# Tuning a minibinder against a VRR-NUC domain protein

The target is a VRR-NUC domain containing protein from Caudoviricetes.

Target sequence: MKESHFQSQVIMLAKLHGWLVMHTRAVEIRPGVWKTPLTGHPGFPDLVLCHQRGRGLIFAELKSDMGRLSDSQELWLQAINENGAEHCVWRPKDIDAISTRLARRPDHD

Starting minibinder: MSRKEYLEEQLERLMEAARDRAERISDLEEFKEEVLEVNYNAIGQFFGEEPEIENGLKRAAKRKVDEARSIDELLEAAEEVFRLMKRNVR

Predicted complex (target, then binder):
């Protein structure tokens, strides 16, 4: 399945490039019982990526090529952008741009 | 884009990232776990519908990663696994 592989690939690239990764998703706390260990407003981005050497803080929503933001996800997108933070909606077709953004090295800036 | 060309581009991205990681990591066993996870995910992505090839590549990846005794050897192991993947996409 492309979306599940896409998510794993993004996380691997981010970790390898020096980003701390926070991934928000339901976890199985017991067999057959799933829970998201978060409270607050729904629709928080799938990923928070924070670079260990100061190259950025990214809130990223991962979608399939055809997926749409929910109203709650859009609320978060708008609010994060109003505060000048980097919020991205990433799809499998964006993989080159994602890789380039994650690979950006401090020595060349 | 052909399936082979897509594979080659993806593997180049992963190798670039692994070299970037190697500059900042000193714990060989930690890096082995990361590289093996990357290898398994990439193999599954491209060969998940071909179980005999998938399993053979995963076993080869495990052996090469386990045998590496340095960060440089581990990077070489990752490159060799990627070369094996490229040979199997045709």
């Amino acid at each position: 399945m492309k979306e599940s592989h896409f998510q794993s690939q993004v996380i691997m690239l981010a970790k390898l490039h020096g980003w701390l990764v926070m991934h928000t998703r339901a976890v199985e706390i017991r067999p057959g019982v799933w829970k998201t260990p978060l409270t607050g407003h729904p629709g928080f981005p799938d990923l928070v990526l924070c670079h260990q050497r100061g190259r950025g803080l990214i809130f990223a929503e991962l979608k399939s090529d055809m997926g749409r933001l929910s109203d709650s996800q859009e609320l978060w997108l708008q609010a994060i952008n109003e505060n000048g933070a980097e919020h991205c909606v990433w799809r499998p077709k964006d993989i080159d741009a994602i890789s380039t953004r994650l690979a950006r090295r401090p020595d060349h800036d | 884009m052909s399936r082979k060309e897509y594979l080659e581009e993806q593997l180049e991205r992963l190798m670039e990232a692994a070299r970037d990681r190697a500059e900042r990591i000193s714990d060989l066993e930690e890096f082995k776990e990361e590289v093996l996870e990357v290898n398994y995910n990439a193999i599954g992505q491209f060969f998940g519908e071909e179980p005999e090839i998938e399993n053979g590549l995963k076993r080869a990846a495990k052996r090469k990663v386990d045998e590496a005794r340095s960060i440089d050897e581990l990077l070489e192991a990752a490159e060799e696994v990627f070369r094996l993947m490229k040979r199997n996409v045709r």

Every structure and binding effect here is computed rather than measured.

## R13Y+A17Q

In the starting binder, our first reference, R13 rests on target I95 and S99 and forms a salt bridge with D96. Binder A17 sits against target L16 and H17. Does R13Y+A17Q match, exceed or fall short of the reference?

Its predicted binding falls short, and no reliable pose emerges. Tyrosine gives up the positive charge and glutamine needs more room, so either could be responsible.

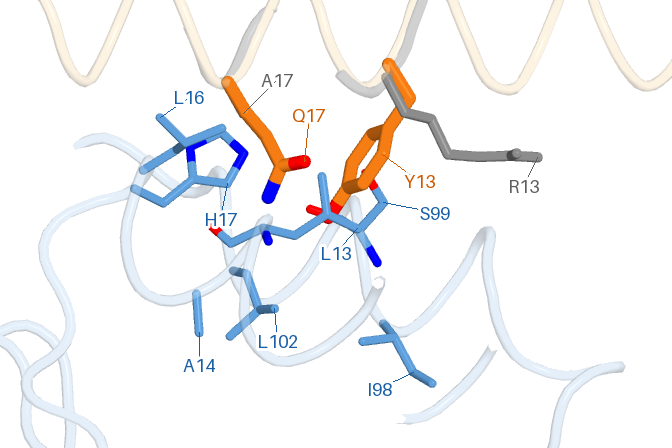
R13Y+A17Q overlaid on the reference pose, with old side chains gray, new ones orange and target residues, including L16, H17 and S99, blue. These views use one predicted model apiece and draw its polar contacts as dashes; some don't hold up in repeat predictions, and the text doesn't count them.

## A17W+N41A

Binder A17 meets target L16 and H17, while binder N41 only grazes target M12. Does A17W+N41A hold the target more firmly?

No, less firmly in the prediction, with no dependable placement. Tryptophan may be too large for alanine's space, though N41A could contribute.

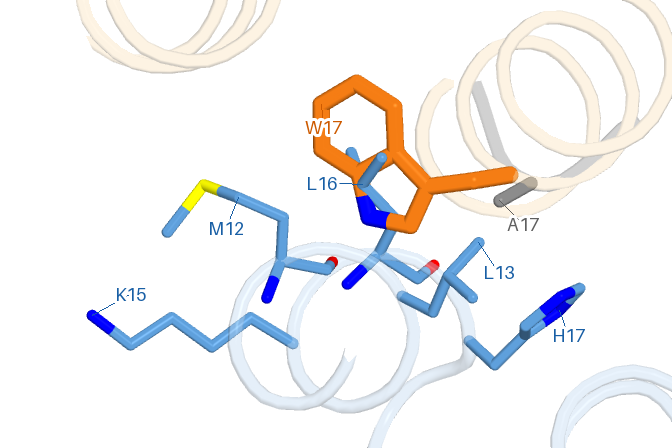
A17W overlaid on the reference pose near target L13, L16 and H17.

## L14S

Binder L14 lies against target L13. What is the verdict on L14S?

It is predicted to be detrimental, and the binder's position becomes uncertain. Small, polar serine probably cannot replace the hydrophobic contact between two leucines.

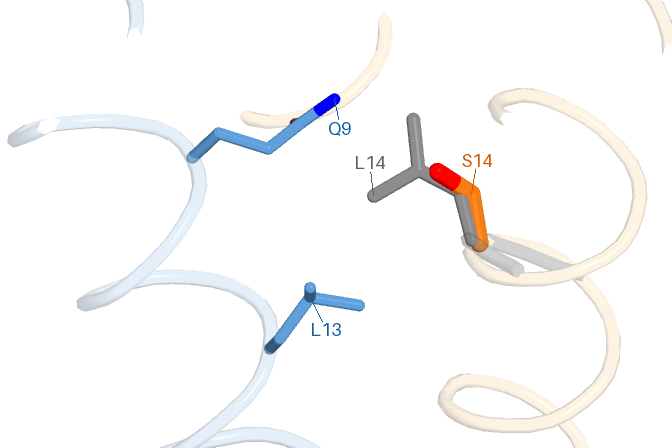
L14S overlaid on the reference pose near target Q9 and L13.

## R13E+F31Y

Binder R13 pairs with target D96, whereas F31, on the binder's second helix, makes no consistent target contact. Does R13E+F31Y weaken or strengthen binding?

It weakens predicted binding, leaving no convincing pose. Glutamate would plausibly turn attraction to target D96 into repulsion, although F31Y may also matter.

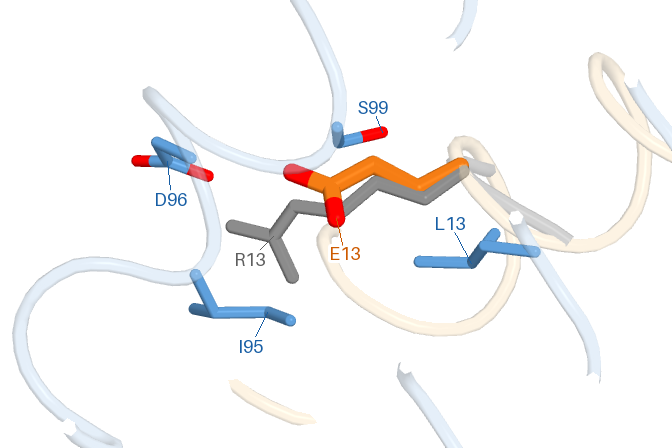
R13E overlaid on the reference pose near target I95, D96 and S99.

## E9R+R13N

Binder E9 puts a negative charge near target D96, the acidic partner of binder R13. Would E9R+R13N disrupt binding?

No, predicted binding improves greatly, and this candidate becomes the reference. Binder R9 takes over the salt bridge, while N13 hydrogen-bonds to target D96 and S99. Together they appear to remove a repulsion while giving the aspartate both charged and neutral partners.

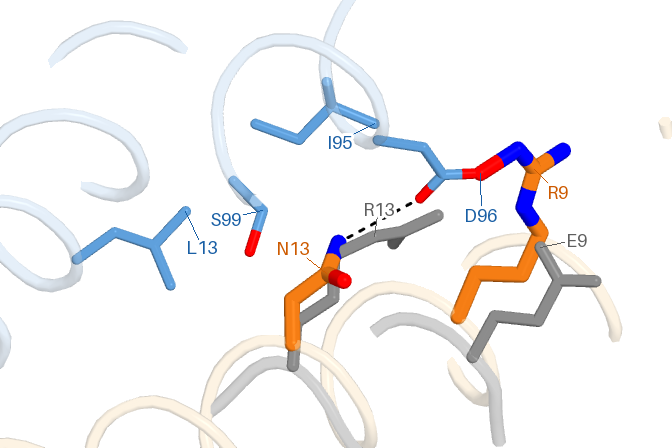
E9R+R13N beside target I95, D96 and S99.

## N13R+V38L

Binder N13 hydrogen-bonds to target D96 and S99, and V38, on the binder's second helix, touches target M12 and L16. Does N13R+V38L equal, beat or trail the reference?

It trails in predicted binding. Binder R13 regains its salt bridge to target D96 and L38 keeps valine's partners, but the asparagine's hydrogen bonds disappear and binder N41 leaves target M12. Either loss might outweigh the extra bridge.

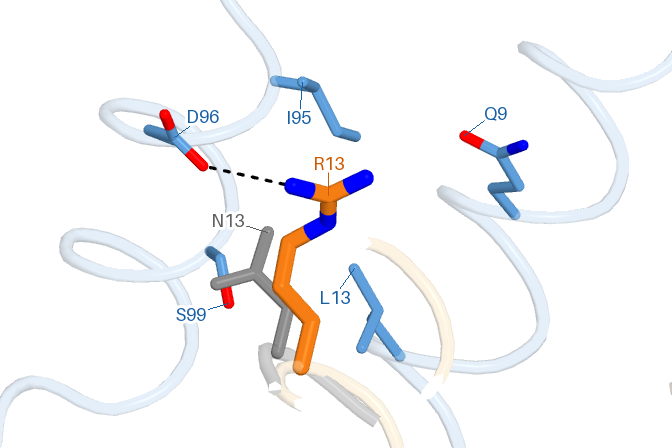
N13R beside target I95, D96 and S99.

## Y6W+A17L

Binder Y6 touches target M1 and hydrogen-bonds to Q9, while binder A17 nestles against target L16 and H17. Does Y6W+A17L tighten the grip?

No, the predicted grip is far looser, with no trustworthy pose. Both mutations add bulk, so crowding at either site is plausible.

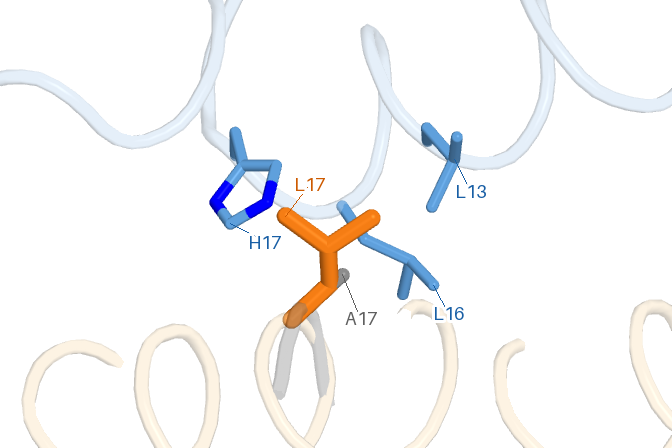
A17L overlaid on the reference pose near target L13, L16 and H17.

## Y6F+Q10T

Binder Y6 and Q10 both hydrogen-bond to target Q9, and Q10 also reaches target I95. How does Y6F+Q10T fare?

The computed effect is detrimental. Binder F6 still touches target M1 but lacks the hydroxyl for the hydrogen bond. The shorter T10 keeps its bond to target Q9 but loses I95. Either missing contact could explain the decline.

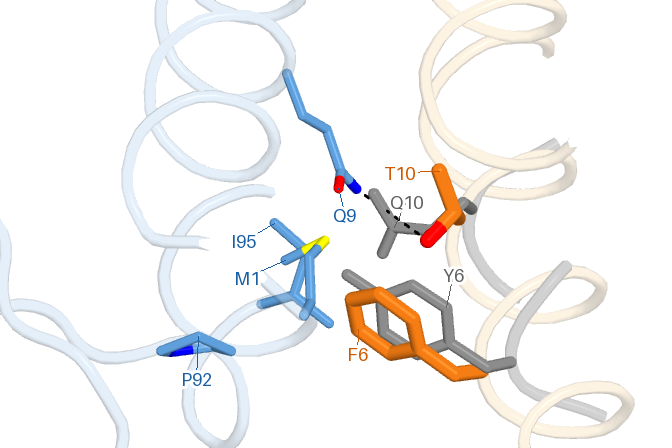
Y6F+Q10T among target M1, Q9, P92 and I95.

## A18F+N41K

Binder A18 only brushes target L16, and binder N41 rests on target M12. Is binding weaker or stronger with A18F+N41K?

It is predicted to be stronger, making this the new reference. Binder F18 settles against target L16, K41 stays on target M12, and binder Q45 gains a hydrogen bond to target S8. Fuller coverage of these hydrophobic residues may help, though neither mutation can be credited alone.

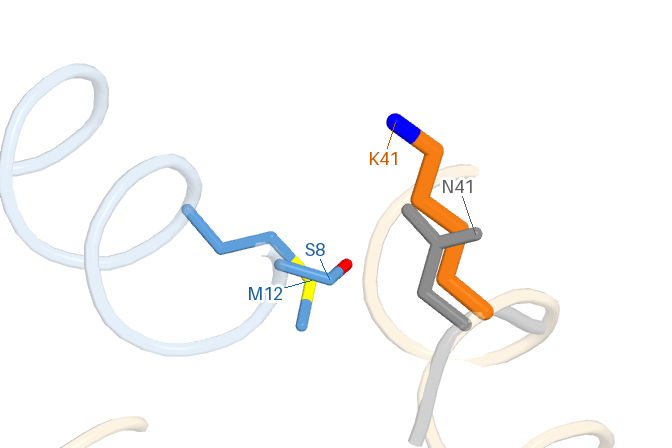
N41K beside target S8 and M12.

## A17S

Binder A17 presents just a methyl group to target L16 and H17. Would adding a hydroxyl with A17S disrupt binding?

Yes, predicted binding suffers badly, and no clear pose remains. Serine is scarcely larger, so burying its polar group may be the problem. Alongside the bulkier replacements, this suggests a site that is both tight and nonpolar.

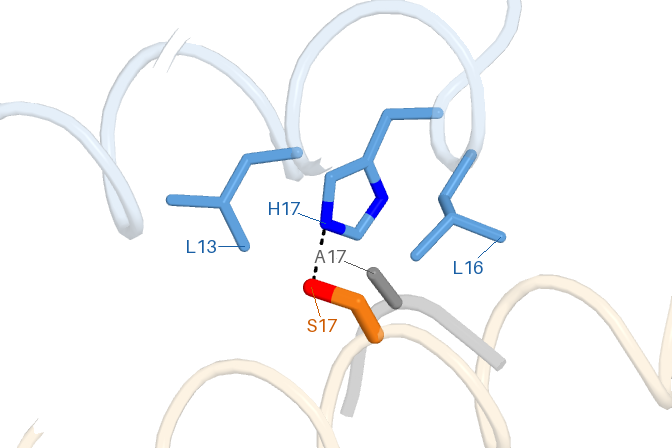
A17S beside target L13, L16 and H17.

## D20S

Binder D20 hydrogen-bonds to target H17 and forms salt bridges with target R55 and R105. Does D20S retain, exceed or fall short of the reference's binding?

It falls far short in the prediction. Binder S20 merely skims target H17. Short and uncharged, serine apparently cannot sustain the aspartate's network.

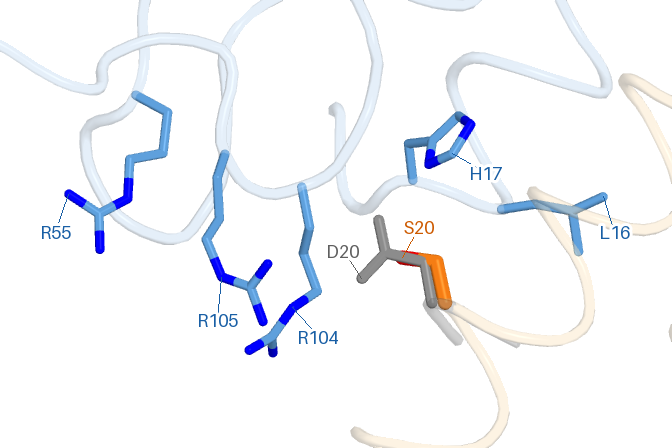
D20S near target H17, R55 and R105.

## R9Y+Q45Y

Binder R9 pairs with target D96. Binder Q45, on the second helix, touches target H5 and hydrogen-bonds to S8 and Q9. Is the target held more firmly after R9Y+Q45Y?

No, it is predicted to be held much less firmly, in no well-defined arrangement. Losing the positive charge and replacing a flexible amide with a bulky ring are both plausible causes.

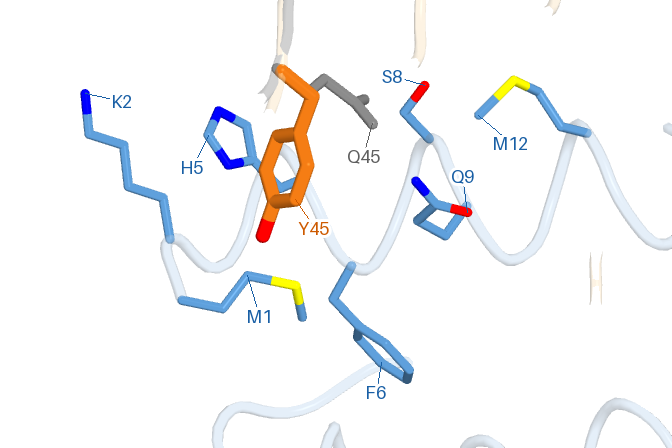
Q45Y overlaid on the reference pose near target H5, S8 and Q9.

## R24N+Q45R

Binder R24 hydrogen-bonds to the backbone of target L16 but sits near the similarly charged target R55. Binder Q45 engages target H5, S8 and Q9. What is the verdict on R24N+Q45R?

It is about neutral in the prediction, so the reference stays. Binder N24 hydrogen-bonds to target R53, while R45 lies against target M1 and H5 without glutamine's hydrogen bonds. Binder L14 shifts from target L13 to M12, and binder N13 and K41 lose their respective contacts with those two residues. Gains and losses seem to cancel.

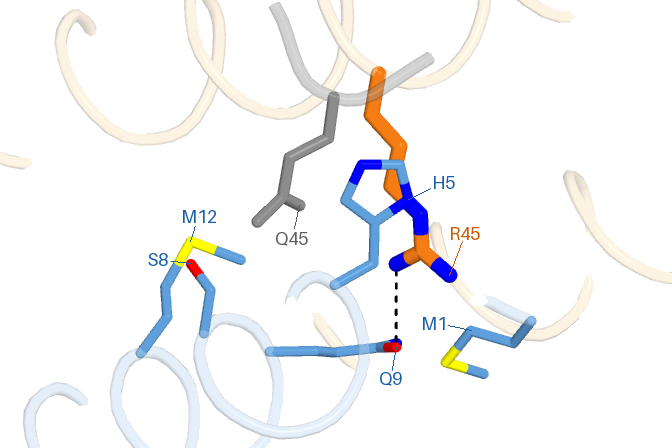
Q45R near target M1, H5, S8 and Q9.

## N13S+A17I

Binder N13 hydrogen-bonds to target D96 and S99, and binder A17 abuts target L16 and H17. Would N13S+A17I upset binding?

Yes, modelled binding drops sharply, and the pose is unresolved. Branched isoleucine probably crowds alanine's spot, and serine may be too short to reach asparagine's partners.

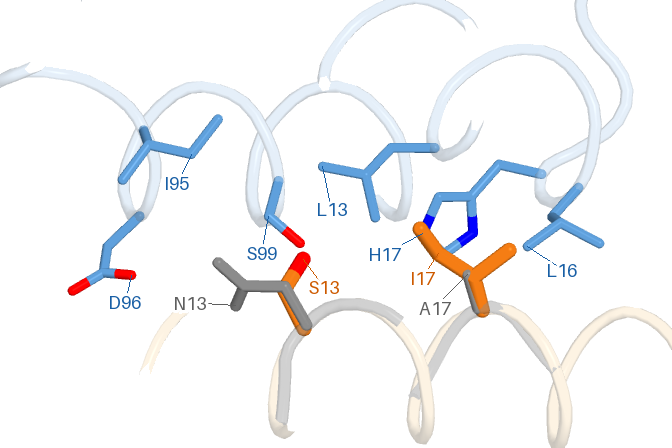
N13S+A17I overlaid on the reference pose near target L16, H17, D96 and S99.

## F18L+K64L

Binder F18 leans on target L16, while K64, on the binder's third helix, has no lasting target contact. Does F18L+K64L match, surpass or trail the reference?

It roughly matches in predicted binding and is not carried forward. Binder L18 still meets target L16, L64 remains uninvolved, and binder L14 picks up target M12. An aromatic ring seems unnecessary at position 18.

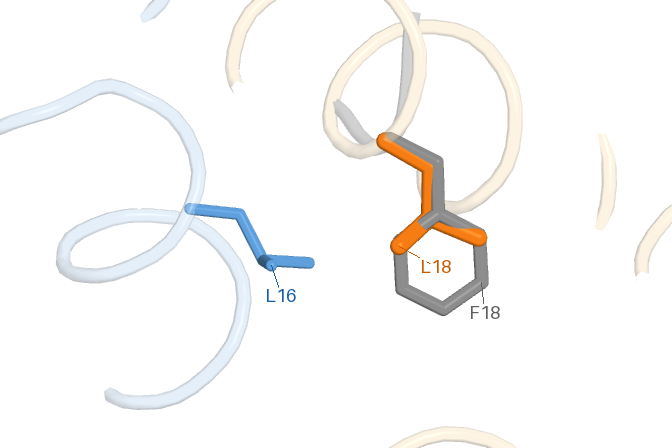
F18L beside target L16.

## A17F+Q45H

Binder A17 faces target L16 and H17, and binder Q45 hydrogen-bonds to target S8 and Q9. Does A17F+Q45H give a firmer hold?

No, the computed hold is far weaker, without a credible pose. Phenylalanine likely overfills position 17, although histidine may also fail to reproduce glutamine's bonds.

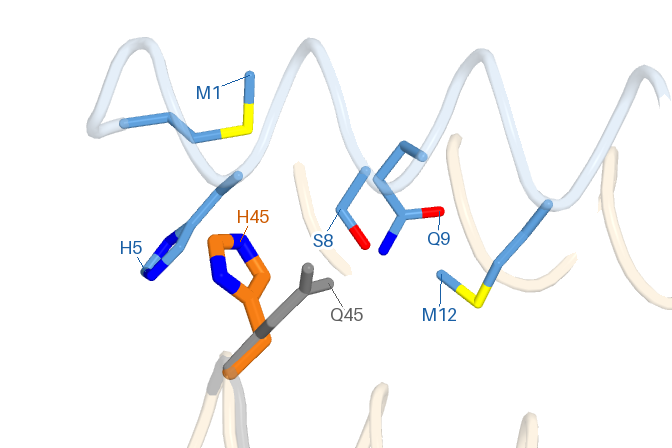
Q45H overlaid on the reference pose near target H5, S8 and Q9.

## V38L

In the current reference, binder V38 touches target M12. How does V38L fare alone?

It is predicted to be detrimental. Binder L38 reaches both target M12 and L16, but binder L14 loses target L13, and Q45 loses its bond to target S8. The longer side chain may nudge the helices out of their preferred fit.

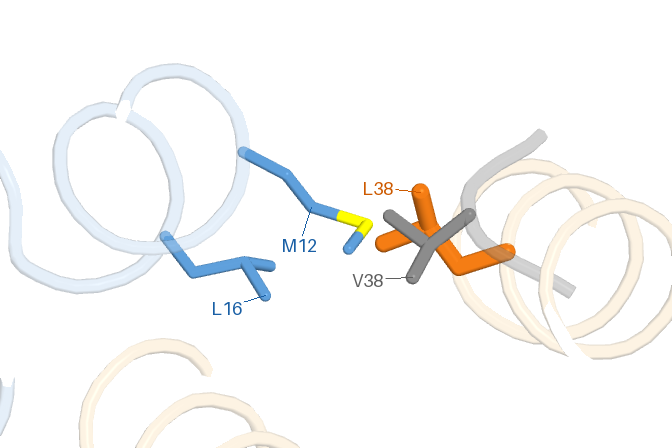
V38L beside target M12 and L16.

## Q10L

Binder Q10 lies against target Q9 and I95, making no hydrogen bond to them in this reference. Does Q10L weaken or strengthen binding?

It greatly strengthens predicted binding and becomes the reference. Binder L10 keeps both partners, binder Y6 gains target P92, and binder N13 loses target L13. Leucine probably fills the space without the cost of burying an amide, while reaching target I95 as threonine did not.

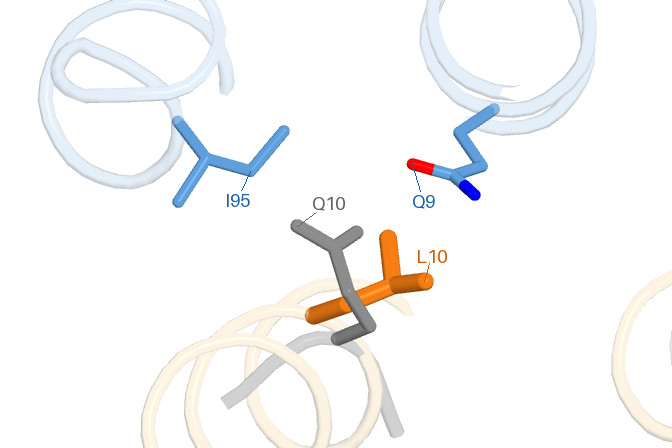
Q10L beside target Q9 and I95.

## E9R+Q10L+R13N+A18F+N41K

These mutations together give the highest-ranked candidate, which is predicted to bind far better than the start and has a confidently modelled interface.

Final sequence: MSRKEYLERLLENLMEAFRDRAERISDLEEFKEEVLEVNYKAIGQFFGEEPEIENGLKRAAKRKVDEARSIDELLEAAEEVFRLMKRNVR

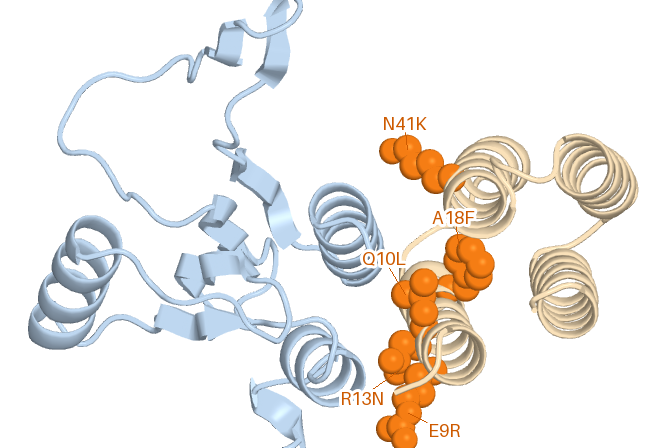
The whole final complex, with the target pale blue, the binder pale orange and side chains that differ from the start shown as orange spheres.

## What this target wants

The predictions favor a first helix with a hydrophobic face. Binder L10 meets target Q9 and I95, binder L14 meets target L13, and binder A17 fits against target L16 and H17. Single mutations support all three choices. At position 18, phenylalanine and leucine both appear acceptable.

Around that face, they favor complementary polar groups, particularly binder D20 against target H17, R55 and R105. Binder R9 and N13 suit target D96 and S99, though their benefit is seen only as a pair. Binder Y6 supplies a hydrogen bond to target Q9.

On the second helix, valine is preferred to leucine at position 38, where it joins binder K41 against target M12. Binder Q45 hydrogen-bonds to target S8 and Q9, although arginine is tolerated there alongside R24N.

The predictions argue against acidic residues near target D96, serine at binder positions 14 or 20, and added bulk or polarity at position 17, where every candidate lacking alanine ranks lower.